The target was TsaE, a bacterial tRNA threonylcarbamoyladenosine biosynthesis protein: MTKGHTYNIDELADLAQLSGQFLKELSVGDVVFLSGDLGAGKTTFCQMLLQAAGVTEPVKSPTYALYNHYQINKKSFIHMDLYRLSDPEELYFLDIEWILNGEHIVLIEWPTKGHGVLPTPDWHLKFDWTNQKRTLTIT

The starting design was a helical minibinder of 72 residues: DDEFYRLLEEGLEALERGEDAEEYLRRLFRIARDFRRRYLRKIRYDRRYREIYEEYKRLYQEFRILYYEANR

The site on TsaE combined an acidic stretch (Asp87, Glu89, Glu90) with the aromatic Tyr92 and Phe93 and the loop residues Tyr64, Leu66 and Arg84. The binder faced it with its second and third helices and its tail. All structures and outcomes described here were computed rather than measured, with each effect judged at the predicted interface.

The first variant changed binder Arg36 to Leu and Arg64 to Val, and was predicted to impair binding severely. Arg36, on helix 2, had rested against target Tyr92, while Arg64, on helix 3, had paired with target Glu90 and hydrogen-bonded to the loop backbone. No reliable complex emerged, and the two edits' effects could not be separated.

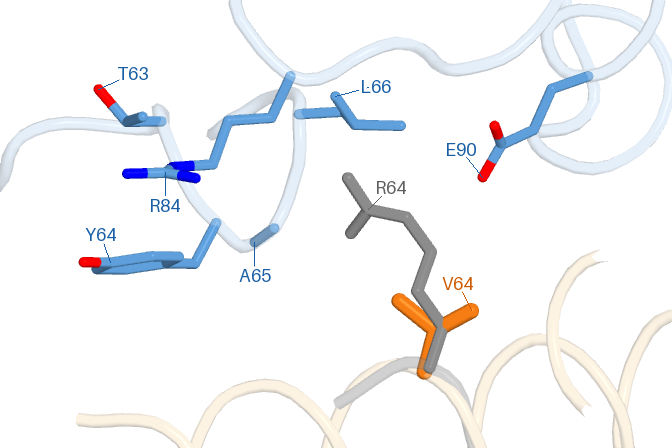
Arg64 to Val is overlaid on the earlier pose, with the old side chain gray, the new one orange, and target residues including Leu66, Arg84 and Glu90 blue. In every panel, a dashed line is a polar contact in that particular model; a bond that most other predictions lack is treated as absent in the text.

Leu25 to Arg, on helix 2, left predicted binding essentially unchanged. Leucine had made no lasting contact, and arginine reached target Ser86 with a hydrogen bond. An exposed bond may gain little over bonding to water, and the starting design remained the current lead.

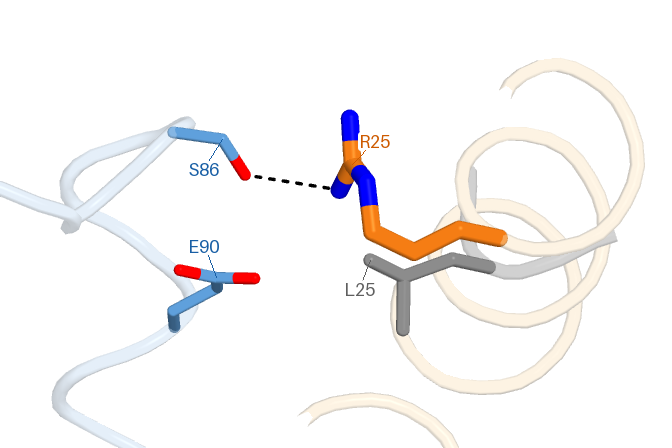
Leu25 to Arg is shown beside target Ser86 and Glu90.

With Phe29 to Pro, Arg36 to His and Arg64 to Leu, the design came out far behind in the prediction. It could not be placed convincingly on the target. Phe29 had lain across target Phe93 and the acidic stretch, and proline probably both removed that surface and disturbed helix 2, although the lost arginines may also have mattered.

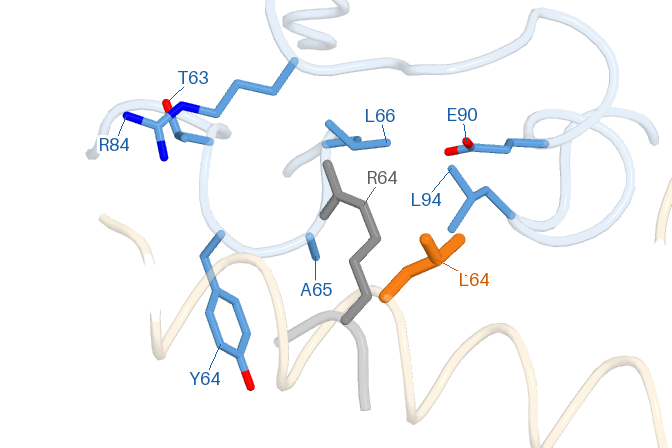
Arg64 to Leu is shown near target Leu66, Arg84, Glu90 and Leu94.

Combining Leu25 to Arg, Arg64 to Trp and Arg72 to Pro was expected to enhance affinity greatly. Arg25 bonded to target Ser86 and now formed a salt bridge with Glu90. Trp64 gave up arginine's backbone bonds and salt bridge, but covered target Leu66 and Leu94 and hydrogen-bonded to Glu90, as suits a large nonpolar ring bearing an NH. In the tail, Pro72 stayed against target Tyr64 and added a backbone bond to Arg84.

Elsewhere, binder Arg36, Lys57 and Gln61 gained contacts with target Phe93, Glu97 and Asp95, respectively. Since Arg25 alone had been neutral, the gain apparently needed at least one of the other edits. All three were carried into the current lead.

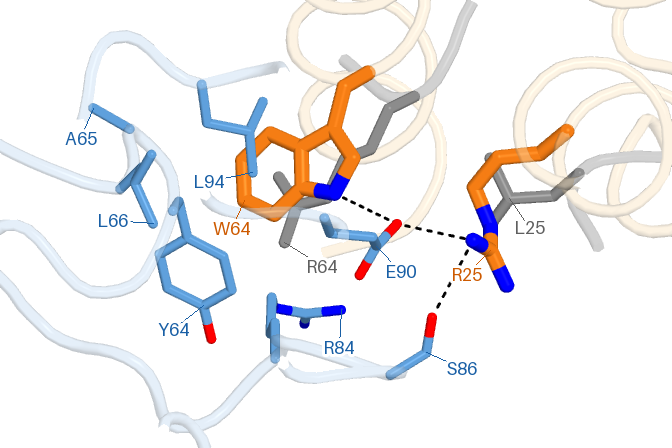
Arg64 to Trp and Leu25 to Arg are shown with target Leu66, Ser86, Glu90 and Leu94.

Lys57 to Gln, on helix 3, made the modelled interaction stronger and was kept. The residue still touched target Phe93, but exchanged a salt bridge with Glu97 for a hydrogen bond to the Tyr92 backbone. A shorter amide bonding to the main chain may have seated the helix better than a flexible ion pair.

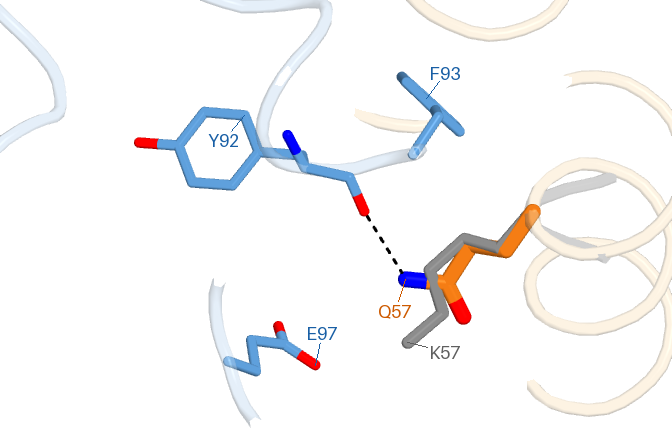
Lys57 to Gln is shown with target Tyr92, Phe93 and Glu97.

Arg25 to Lys with Gln57 to Ile was expected to reduce affinity. Lys25 kept the salt bridge to target Glu90 but lost Ser86. Ile57 still met target Phe93, but its hydrocarbon side chain could not bond to the Tyr92 backbone, a plausible source of the loss.

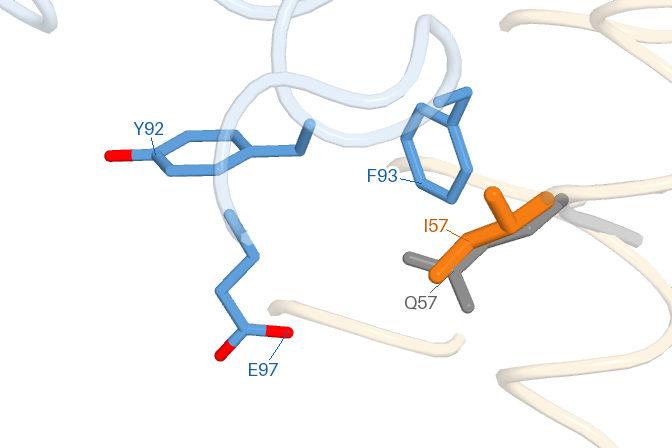
Gln57 to Ile is shown with target Tyr92, Phe93 and Glu97.

The variant carrying Arg25 to Glu, Phe29 to Asp and Glu69 to Ile fell far behind in the prediction. No dependable binding pose was found. Two new carboxylates facing the target's acidic stretch probably caused repulsion, though the edits also removed the Phe29 ring and a glutamate that had touched target Tyr64.

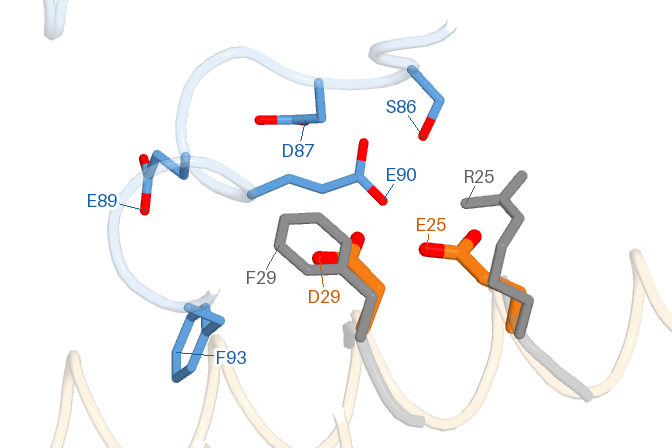
Phe29 to Asp and Arg25 to Glu are overlaid on the earlier pose near target Asp87, Glu89, Glu90 and Phe93.

Arg36 to Ile, on its own, was predicted to impair binding sharply. Arginine had lain against target Tyr92 and Phe93, and without it the binder's placement became uncertain. A short, branched side chain probably could not reach along those rings. Losing Arg36 may therefore have contributed to the earlier results with Leu and His.

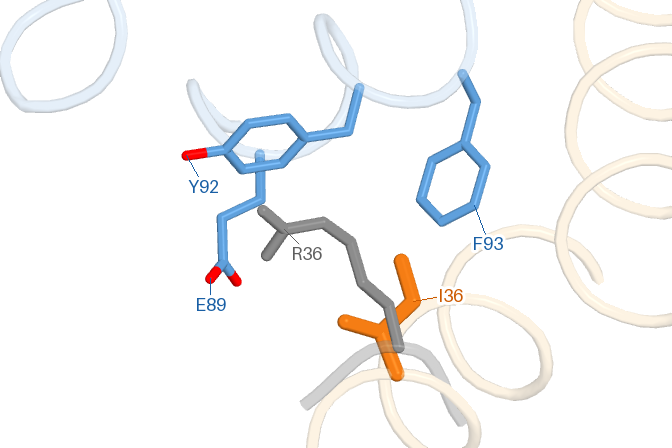
Arg36 to Ile is shown with target Glu89, Tyr92 and Phe93.

Ile65 to Tyr and Tyr68 to Asn, both on helix 3, together came out ahead in the prediction. Where isoleucine had lacked a stable partner, Tyr65 rested on target Ala65 and hydrogen-bonded to its backbone. Asn68 gave up tyrosine's packing on target Arg84 but still hydrogen-bonded to that residue. The pair seemed to extend the hold on the target's loops, and both edits joined the current lead.

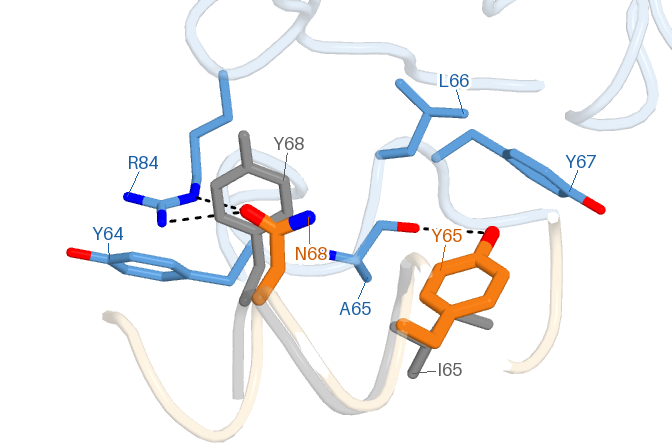
Tyr68 to Asn and Ile65 to Tyr are shown with target Tyr64, Ala65 and Arg84.

The modelled interaction became much weaker with Arg25 to Met, Arg33 to His and Arg37 to Ala. His33 added a hydrogen bond to target Glu89, but Met25 and Ala37 lost their salt bridges to target Glu90 and Glu89. Helix 2 apparently needed positive charge opposite these acids.

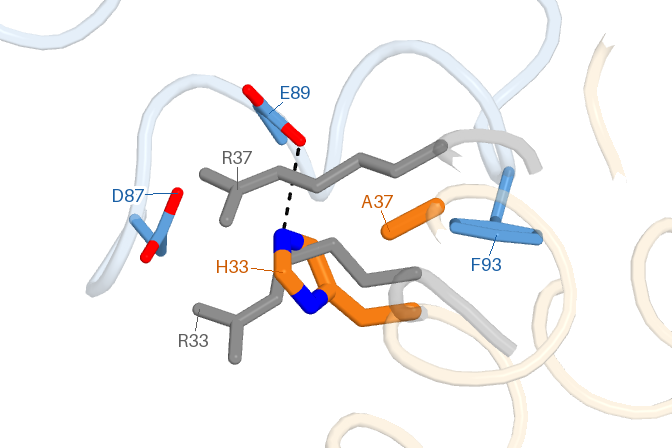
Arg33 to His and Arg37 to Ala are shown with target Asp87, Glu89 and Phe93.

Asn71 to Ser, in the tail, made no appreciable difference to predicted affinity. The backbone bond to target Arg84 gave way to glancing contact with Arg84 and Tyr64, suggesting that this bond contributed little.

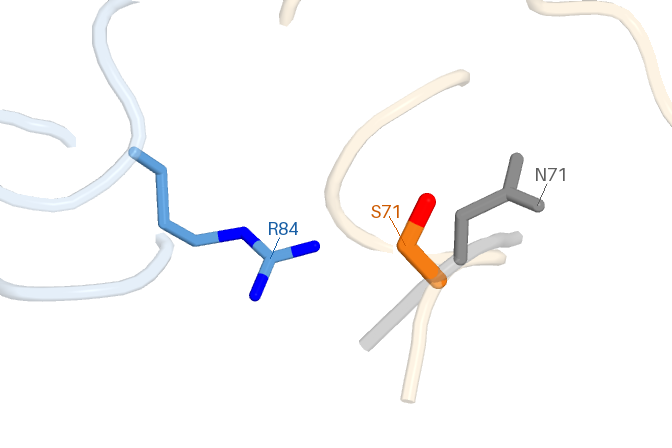
Asn71 to Ser is shown beside target Arg84.

Arg25 to Tyr with Pro72 to Glu came out about level in the prediction. Tyr25 hydrogen-bonded to target Ser86 and Glu90, and Glu72 stayed against target Tyr64, while binder Phe29 lost touch with target Phe93. A neutral hydrogen-bond donor seemed able to stand in for Arg25.

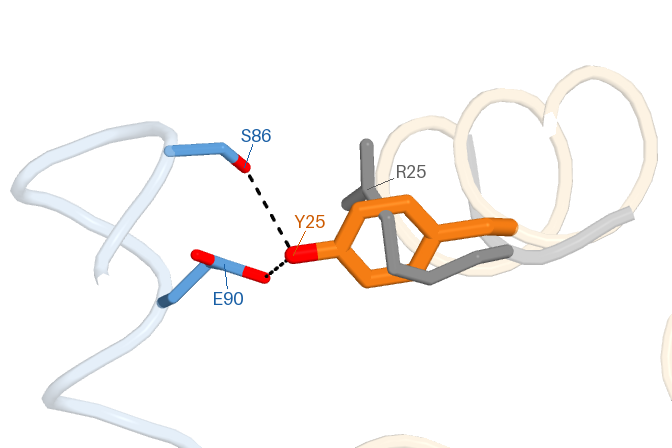
Arg25 to Tyr is shown with target Ser86 and Glu90.

Changing Phe29 to Gln, Arg33 to Leu and Arg37 to Asn was expected to reduce affinity greatly. The prediction gave no trustworthy complex. Helix 2 had lost its central ring and both arginines facing target Glu89, which probably undermined packing and charge pairing together.

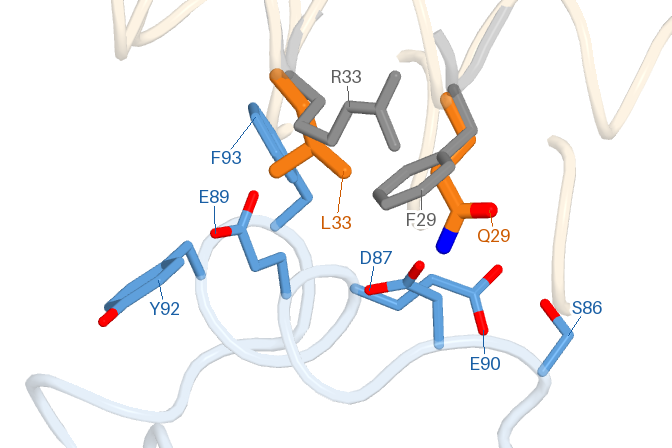
Phe29 to Gln and Arg33 to Leu are overlaid on the earlier pose near target Asp87, Glu89, Glu90 and Phe93.

Arg25 to Lys alone left the modelled interaction about as strong as before. Lysine preserved the bonds to target Ser86 and Glu90, and binder Asn68 gained packing on target Arg84. This pointed to Ile57 as the likelier cause of the earlier paired loss, although the current lead had changed since then.

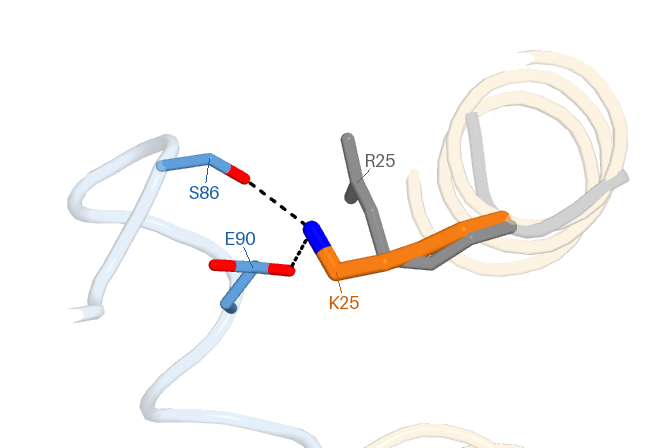
Arg25 to Lys is shown with target Ser86 and Glu90.

Phe29 to Leu, Tyr53 to Phe and Asn68 to Asp together were predicted to impair binding heavily. Leu29 still touched target Glu90 and Phe93 but no longer reached Asp87 or Glu89. Phe53 stayed on target Phe93, and Asp68 formed a salt bridge with target Arg84. Reduced coverage at position 29 was a plausible cause, but it was not tested alone.

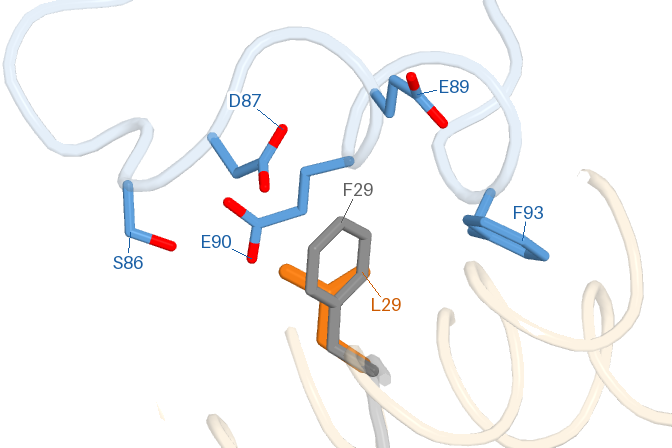
Phe29 to Leu is shown with target Asp87, Glu89, Glu90 and Phe93.

Predicted affinity held steady with Pro72 to Ala. Alanine kept the contact with target Tyr64, while binder Asn71 lost its backbone bond to target Arg84, again at little apparent cost.

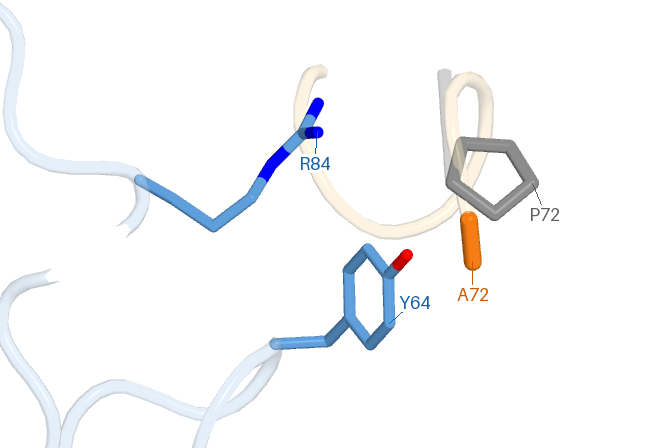
Pro72 to Ala is shown with target Tyr64 and Arg84.

Ala32 to Leu with Tyr56 to Phe made the modelled interaction far weaker. Leu32, on helix 2, touched target Phe93 as alanine had, and position 56, on helix 3, lost only a marginal contact with that ring. The contacts did not explain so large a drop, though leucine may have crowded a tight space.

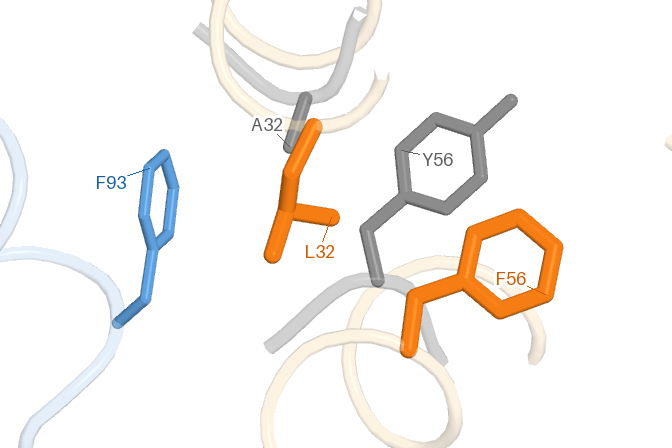
Ala32 to Leu and Tyr56 to Phe are shown around target Phe93.

Arg33 to Val, Asn68 to Phe and Pro72 to Gly came out behind in the prediction. Val33 touched target Phe93 as well as Glu89, but carried no charge. Phe68 leaned on target Arg84 without a hydrogen bond, Gly72 left target Tyr64, and binder Asn71 lost its backbone bond. Several small losses may have added up.

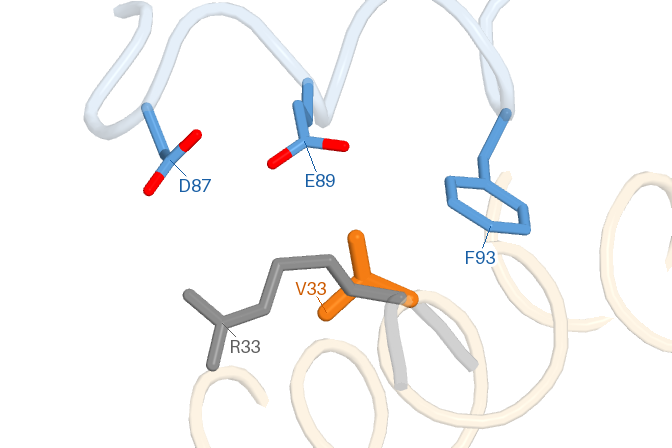
Arg33 to Val is shown with target Asp87, Glu89 and Phe93.

The best design overall carried Leu25 to Arg, Lys57 to Gln, Arg64 to Trp, Ile65 to Tyr, Tyr68 to Asn and Arg72 to Pro. Its interface was modelled with confidence, and it was predicted to bind far better than the start: DDEFYRLLEEGLEALERGEDAEEYRRRLFRIARDFRRRYLRKIRYDRRYREIYEEYQRLYQEFWYLYNEANP

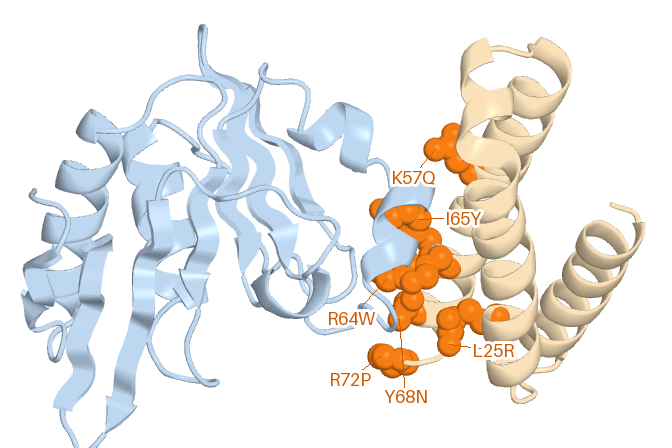
The final complex is shown with the target pale blue, the binder pale orange, and side chains that differ from the start as orange spheres.

The predictions favored a binder that surrounded target Phe93 and complemented the acids beside it. On helix 2, this meant an aromatic Phe29, a small Ala32, a long Arg36 and arginines at 33 and 37 facing target Glu89. Position 25 accepted Arg, Lys or Tyr as a donor to target Ser86 and Glu90.

On helix 3, the favored design kept Tyr53 and Tyr60 on target Phe93 and placed Trp64 over target Leu66 and Leu94. Amides at 57, 61 and 68 bonded to the target's Tyr92 backbone, Asp95 and Arg84, respectively, and binder Tyr65 engaged target Ala65. Tail positions 71 and 72 were comparatively tolerant.

The predictions argued against shortening Arg36, replacing Phe29, enlarging Ala32, removing the amide at 57, or making helix 2 acidic or stripping several of its arginines. Single edits supported the preferences for Arg36 and Gln57, while the other warnings were inferred from edits made in combination.